# Designing a minibinder against a DUF302 protein

The target is a DUF302 domain-containing protein from Thiomicrorhabdus indica: MNRSSSHFINHVTNLPVTEAIDRVEQAVQNMGMHVFARINHSAGAESVDMPLRPTQLILFGHPLGGTPLMQAQQTIGLELPLKILAWQDESGQSWLSYPNISQLAKLHNVEVDESVTRLQDVLSKVISVVNEASH

The starting design is a 90-residue minibinder: SSSGLTSPQIREQARFFKDFFLLFYDEAIKYLEHKLRKAREAGEKFEPPSPGELDVAEDIIERLKTDPEETFDSLSDEQFQILMRLWNSP

Predicted complex (target, then binder):
Amino acid sequence: MNRSSSHFINHVTNLPVTEAIDRVEQAVQNMGMHVFARINHSAGAESVDMPLRPTQLILFGHPLGGTPLMQAQQTIGLELPLKILAWQDESGQSWLSYPNISQLAKLHNVEVDESVTRLQDVLSKVISVVNEASH
Amino acid sequence: SSSGLTSPQIREQARFFKDFFLLFYDEAIKYLEHKLRKAREAGEKFEPPSPGELDVAEDIIERLKTDPEETFDSLSDEQFQILMRLWNSP
Repeated sequence: MNRSSSHFINHVTNLPVTEAIDRVEQAVQNMGMHVFARINHSAGAESVDMPLRPTQLILFGHPLGGTPLMQAQQTIGLELPLKILAWQDESGQSWLSYPNISQLAKLHNVEVDESVTRLQDVLSKVISVVNEASH
Repeated sequence: SSSGLTSPQIREQARFFKDFFLLFYDEAIKYLEHKLRKAREAGEKFEPPSPGELDVAEDIIERLKTDPEETFDSLSDEQFQILMRLWNSP
């Protein structure tokens, strides 16, 4: 597992990129959240005949999570909804990555409080569910 | 445990939803109460939940306010589906 930077968090996954994103979507929907978009960046690259290893983004959330942050500072809406990127590196290892919400809150002068940590917990839970082994 | 849920798909959904609900408990309760009010004001304009199901939903919300863990453990498949229809209502 690569070390996380201060700006985003990376997790290894044993799943292919598409399967990982499908599991994220299922977990998010089962939690009662909404999927706003799925963006296949590698399909986009293919459409202009440029190489890009598998790379897919999913945007999701629920107003209960994001609204308190935007009430504190509306500009943090630039960073919402929540998102996870599934991508394959040069060695063939798949990753799940997402922005460090605490750092985004600091960038927008939003206090790192329960509203922020709950969104971090949502992301951690989604990753945990996706990476739940078949046992 | 004495779970009332029988469908594997519903049990899986309920496990994930419960985690989210408890993480946002105070807000989630207020959200459900808001949805209940909106659904009753709309009457028969909106498909789910039906008026009779809204009384069931209100009972579930009151139980969640008293003991959320016990409530999730005791819901039937139908009761959980009513809760989710309210949660997802417009």

The target's site combines nonpolar side chains (Met31, Met33, Leu64, Val122, Val129) with polar Asn30 and His62 and charged Arg118 and Lys125. The binder meets it mainly through helix 1, assisted by helix 4. All structures and outcomes here are model predictions, untested at the bench.

Substitutions are always in the binder, on helix 1 unless noted, and the residues they contact are the target's.

## Variant 1

Arginine goes in place of Gln13, which rests against Asn30, and phenylalanine in place of Met84, a helix 4 residue without lasting target contact. The result is a predicted gain, and both carry forward. Arg13 adds a hydrogen bond to Asn30 and Phe84 reaches Gly32; either could be responsible.

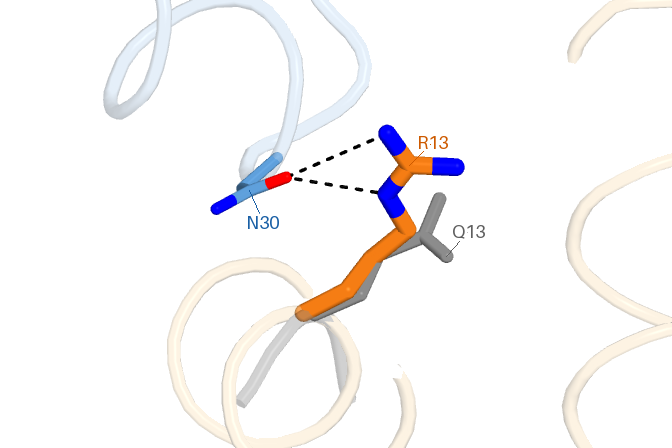
Arginine (orange) in place of Gln13 (gray), with the target's Asn30 (blue). Each close-up shows one of several predicted models, with close polar atoms joined by dashes; a bond that most other predictions lack is treated as absent in the text.

## Variant 2

This variant has arginine in place of Glu12, which grazes Asn30, and leucine in place of Phe17, which shares a backbone hydrogen bond with Asn30. A loss is predicted against the best design so far. Both contacts survive, leaving the cause unclear, though the binder's Leu23 leaves Arg118.

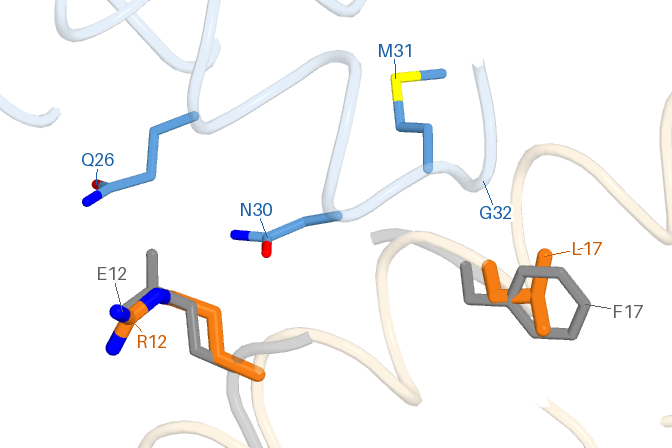
Leucine in place of Phe17 and arginine in place of Glu12, with the target's Asn30.

## Variant 3

Valine in place of Arg15 and phenylalanine in place of Ala28 change residues that only brush Glu132 and Leu64, respectively. They bring a predicted loss. Val15 makes no lasting contact, Phe28 hardly reaches Leu64, and the binder's Leu23 loses Arg118, so the added ring apparently buys nothing.

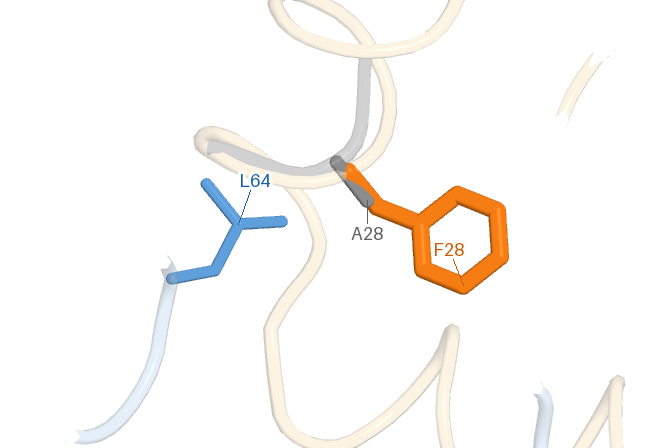
Phenylalanine in place of Ala28, with the target's Leu64.

## Variant 4

Lysine goes in place of Arg15, at the edge of Glu132, and tyrosine in place of Phe16, which lies against Ala27, Asn30, Met31 and Val129. The prediction hardly moves, and neither is kept. Lys15 has no stable partner and Tyr16 retains only Asn30 and Val129, suggesting some tolerance here.

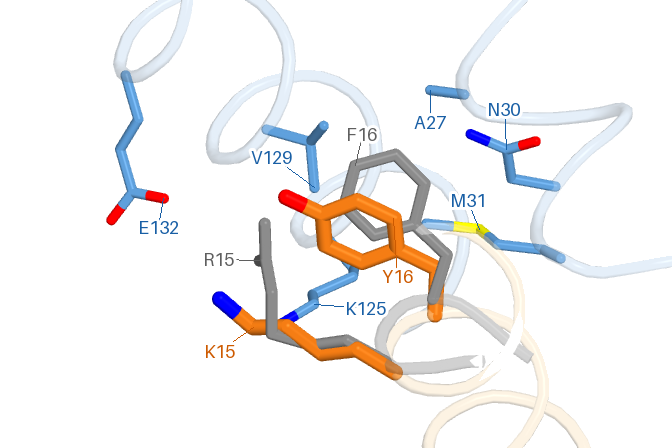
Tyrosine in place of Phe16 and lysine in place of Arg15, with the target's Asn30, Val129 and Glu132.

## Variant 5

Aspartate in place of Glu12, which skims Asn30, accompanies arginine in place of Tyr31, which covers His62 and Leu64. The predicted loss is large. Asp12 falls out of contact and Arg31 keeps only His62. A charged group is probably a poor substitute for a ring beside nonpolar Leu64.

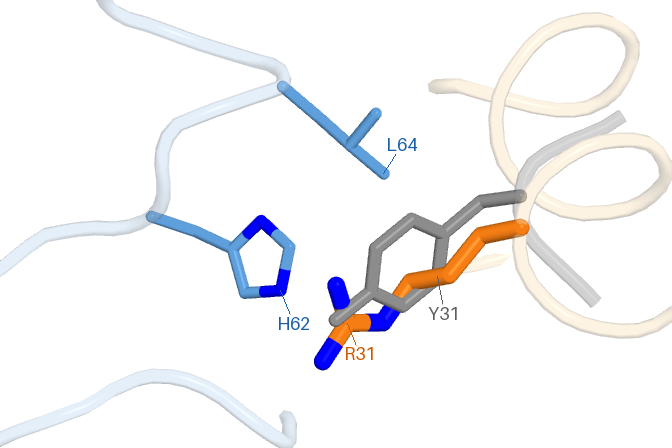
Arginine in place of Tyr31, with the target's His62 and Leu64.

## Variant 6

Glutamate goes in place of Phe24, which nestles among Leu64, Gly65, Arg118 and Val122, and tryptophan in place of Phe84, on helix 4 against Gly32. A large predicted loss follows. Trp84 adds contacts, and Glu24 takes over the Arg118 salt bridge from the binder's Glu27. Losing Phe24's nonpolar packing likely outweighs any benefit.

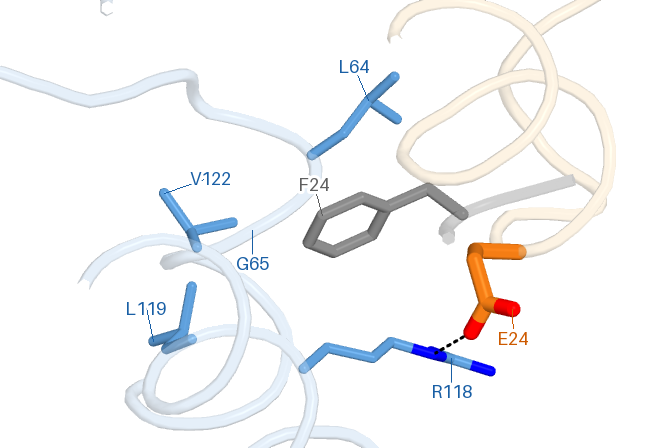
Glutamate in place of Phe24, with the target's Leu64, Arg118 and Val122.

## Variant 7

Leucine in place of Glu12 and methionine in place of Ala28 alter faint contacts with Asn30 and Leu64, respectively. This gives a predicted loss. Those contacts stay faint, while the binder's Phe20 loses His62 and its Leu23 loses Arg118, so the cost may be indirect.

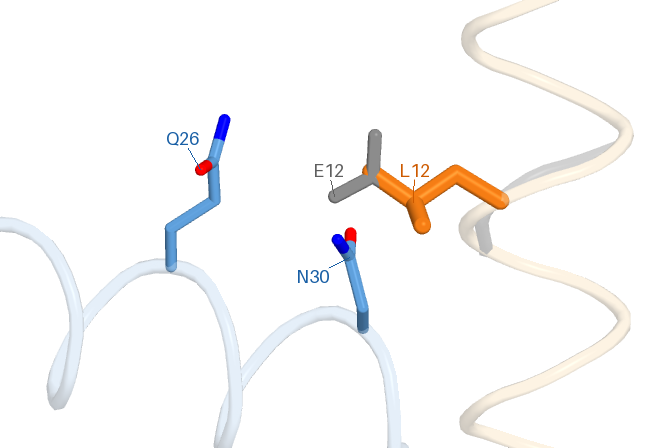
Leucine in place of Glu12, with the target's Gln26 and Asn30.

## Variant 8

Tyrosine returns in place of Phe16, on the patch around Ala27, now with leucine in place of Phe84, helix 4's neighbor of Gly32. The outcome is a predicted loss. Tyr16 misses Ala27 and Leu84 disengages. Since variant 4 tolerated Tyr16, suspicion falls on losing the ring at 84.

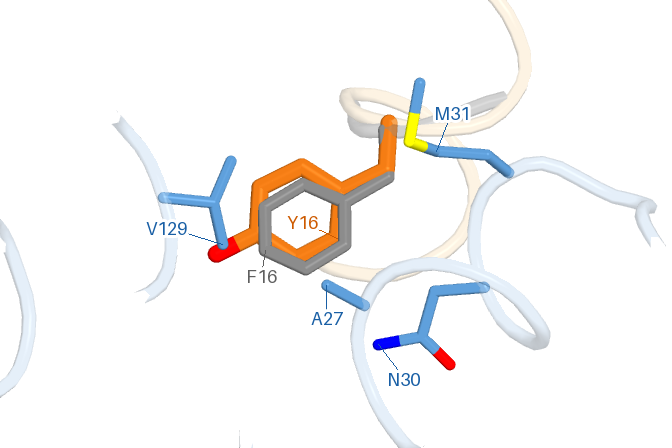
Tyrosine in place of Phe16, with the target's Ala27, Asn30, Met31 and Val129.

## Variant 9

Histidine in place of Arg13 and methionine in place of Phe17 change two hydrogen-bond partners of Asn30. Together they produce a large predicted loss. His13 keeps its bond, but Met17 lacks the backbone one and the binder's Leu23 leaves Arg118, perhaps because the helix sits differently.

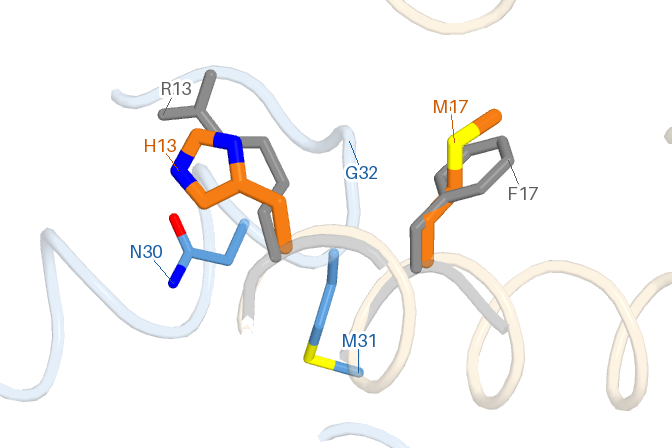
Histidine in place of Arg13 and methionine in place of Phe17, with the target's Asn30.

## Variant 10

Isoleucine goes in place of Leu23, which touches Arg118, Asp121 and Val122, and leucine in place of Glu27, Arg118's salt-bridge partner. Predicted binding is about level, and neither is kept. Ile23 adds a backbone hydrogen bond with Arg118 and Leu27 leans on that residue, possibly offsetting the lost bridge.

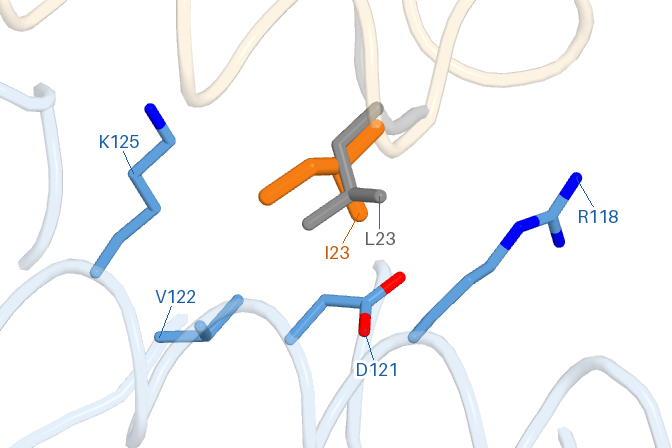
Isoleucine in place of Leu23, with the target's Arg118, Asp121 and Val122.

## Variant 11

Glutamine in place of Phe24, which spans Leu64 and Val122, joins leucine in place of Glu27, which pairs with Arg118. The model predicts a loss. Both newcomers merely graze Leu64 and Arg118, so little seems to replace the ring's packing or the salt bridge.

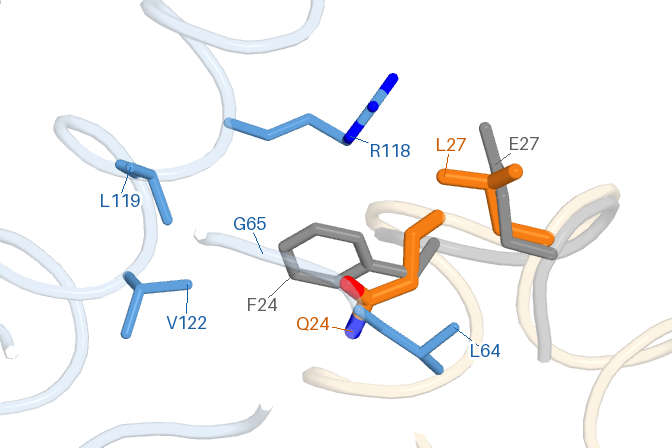
Glutamine in place of Phe24 and leucine in place of Glu27, with the target's Leu64 and Arg118.

## Variant 12

Methionine goes in place of Phe16, on the Ala27 patch, and proline in place of Trp87, which on helix 4 hydrogen-bonds to Gly32's backbone and contacts His62 and Leu64. It is a predicted loss. Met16 preserves its position's contacts while Pro87 holds none, making the proline, which also tends to disrupt helices, the likelier cause.

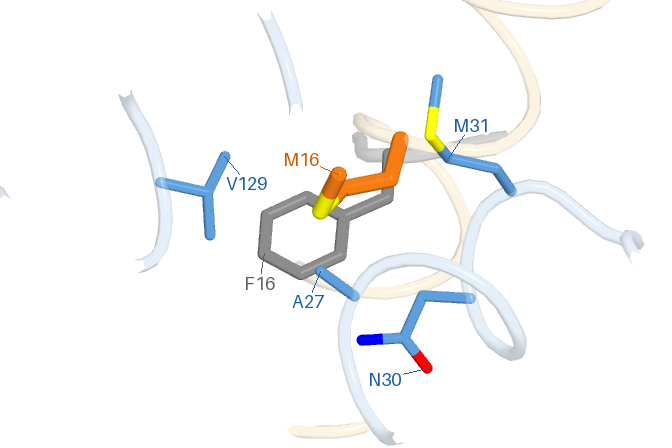
Methionine in place of Phe16, with the target's Ala27, Met31 and Val129.

## Variant 13

Leucine in place of Phe16, against Ala27, Asn30, Met31 and Val129, comes with isoleucine in place of Leu23, against Arg118, Asp121 and Val122. The pair yields a predicted gain and becomes the best design so far. Those contacts persist, Ile23 adds its backbone hydrogen bond with Arg118, and the binder's Arg15 bridges to Glu132, though near like-charged Lys125. The branched side chains may seat the helix better, but neither earns sole credit.

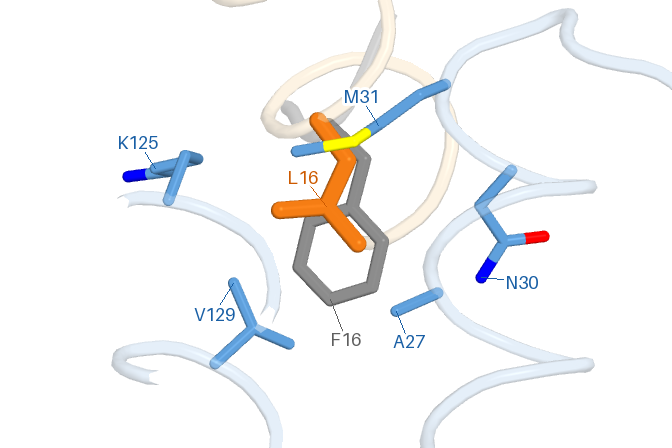
Leucine in place of Phe16, with the target's Ala27, Met31 and Val129.

## Variant 14

Leucine in place of Phe24 and, on helix 4, asparagine in place of Trp87 exchange two rings that touch Leu64. The predicted loss is large. Leu24 contacts only Arg118, and Asn87 keeps only the Gly32 hydrogen bond. These smaller residues probably cannot cover the nonpolar surface.

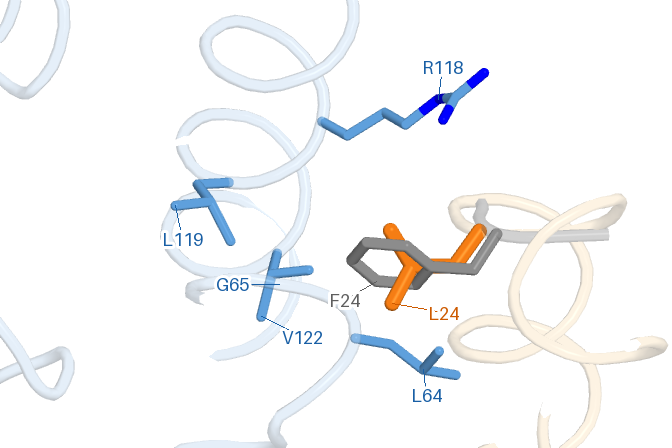
Leucine in place of Phe24, with the target's Leu64, Arg118 and Val122.

## Variant 15

Aspartate goes in place of Leu16, on the Ala27 patch, and threonine in place of Phe84, on helix 4 beside Gly32. A predicted loss results. Asp16 hydrogen-bonds to Asn30 but gives up Ala27 and Met31, Thr84 disengages, and the binder's Arg13 loses its Asn30 bond. Reduced nonpolar packing is a plausible cause.

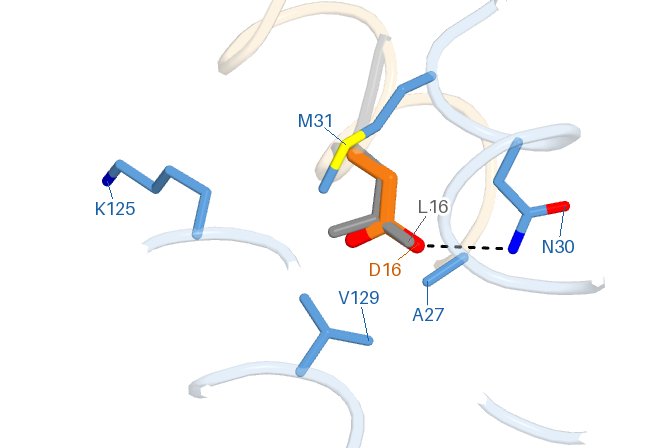
Aspartate in place of Leu16, with the target's Ala27, Asn30 and Met31.

## Variant 16

Glutamine appears both in place of Leu16, which touches Ala27 and Met31, and in place of Trp87, which reaches Gly32 and Leu64 from helix 4. The prediction is a loss. Those contacts vanish, and new hydrogen bonds, Gln16 to Asn30 and Gln87 to His62, apparently fail to compensate.

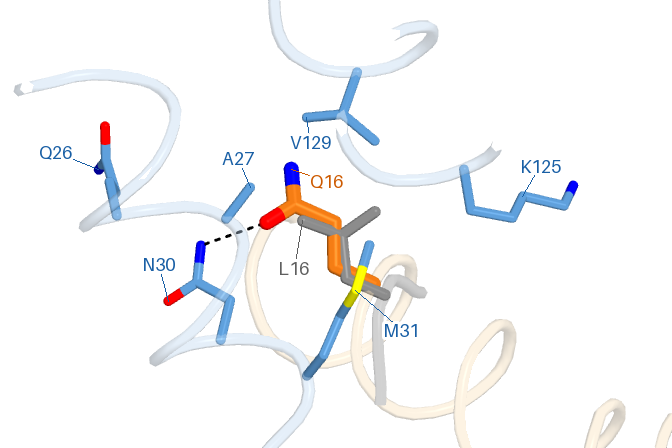
Glutamine in place of Leu16, with the target's Ala27, Asn30 and Met31.

## Variant 17

Isoleucine goes in place of Leu16, on the Ala27 patch, and leucine in place of Phe17, now only brushing Asn30, Met31 and Gly32. They bring a large predicted loss. Ile16 misses Ala27 and Leu17 stays peripheral, while the binder's Asp19 loses its Lys125 salt bridge and its Trp87 leaves His62. Small shape changes may spread across the interface.

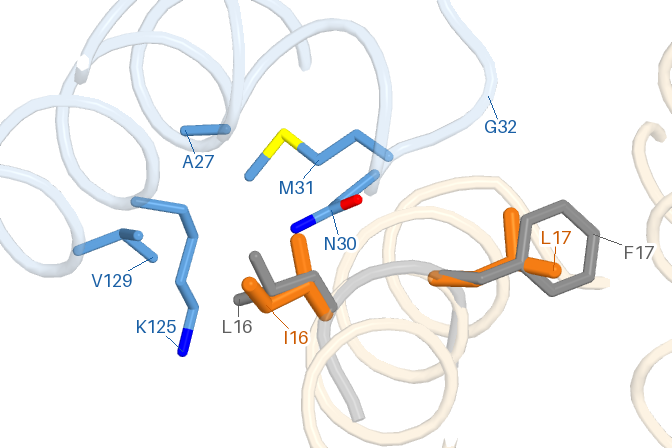
Isoleucine in place of Leu16 and leucine in place of Phe17, with the target's Ala27 and Met31.

## Variant 18

Histidine in place of Arg15, which pairs with Glu132 near Lys125, accompanies tyrosine in place of Phe17, which skims Asn30 through Gly32. Predicted binding is essentially unchanged, and neither carries forward. Both touch the target only lightly; at 15, losing an attraction and a repulsion may cancel out.

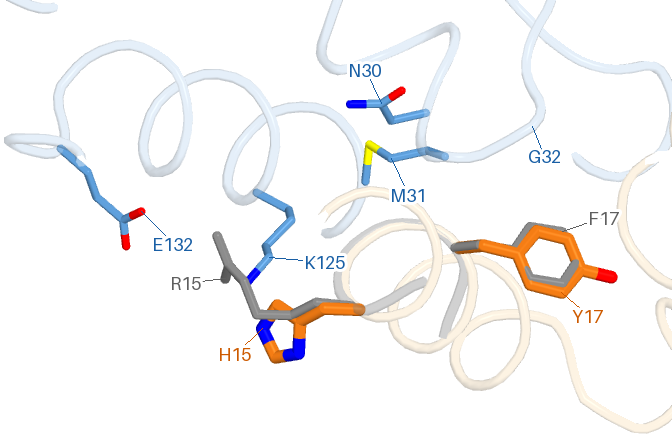
Tyrosine in place of Phe17 and histidine in place of Arg15, with the target's Asn30, Lys125 and Glu132.

## Variant 19

Arginine goes in place of Glu12, which grazes Asn30, and in place of Glu27, which bridges to Arg118. No clear gain or loss is predicted, and neither is kept. Arg12 brushes Val129, and Arg27 meets Pro68 near like-charged Arg118. A new bridge from the binder's Asp26 to Arg118 may compensate.

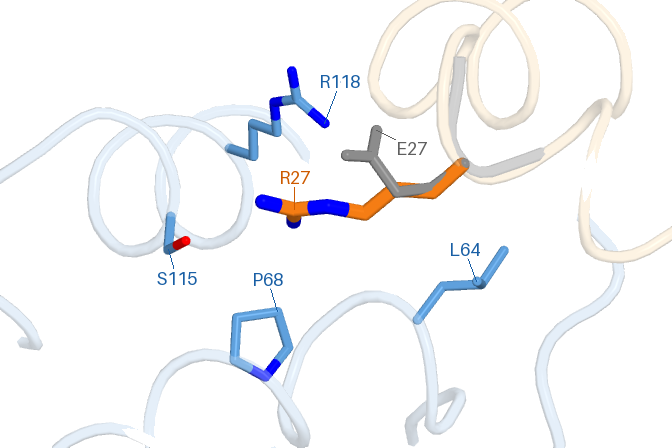
Arginine in place of Glu27, with the target's Pro68 and Arg118.

## What this target wants

The overall best is variant 13, a large predicted gain over the start, carrying Arg13, Leu16, Ile23 and Phe84: SSSGLTSPQIRERARLFKDFFLIFYDEAIKYLEHKLRKAREAGEKFEPPSPGELDVAEDIIERLKTDPEETFDSLSDEQFQILFRLWNSP

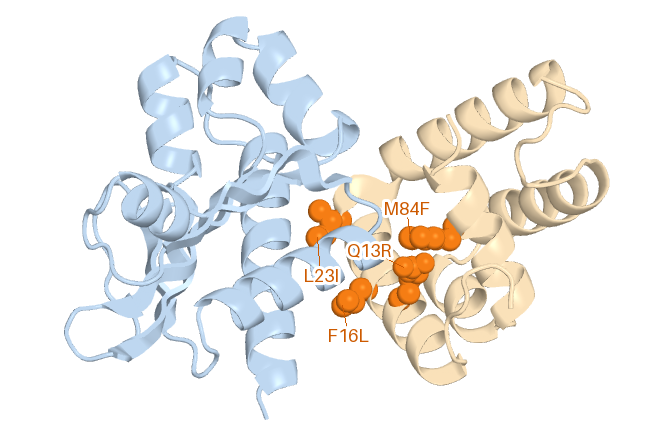
The final complex, target pale blue and binder pale orange, with side chains changed from the start as orange spheres.

The predictions favor a nonpolar stripe along the binder's helix 1: leucine at 16 against the target's Ala27 and Met31, isoleucine at 23 against Val122, and aromatic rings at 24 and 31 around Leu64. The binder's Phe20 sits centrally but is never varied. On helix 4, they favor Phe84 and Trp87 over the target's Gly32.

Around this core, the favored design pairs its Arg13 with the target's Asn30 and its Asp19 with Lys125. Charges at binder positions 15 and 27 look more negotiable.

The predictions argue against shrinking the rings at 24, 84 or 87, putting charge at 16, 24 or 31, and giving up the aromatic at 17, light as its contacts are. Because substitutions come in pairs, each preference is an inference, but trading core packing for a new hydrogen bond or salt bridge repeatedly accompanies a predicted loss.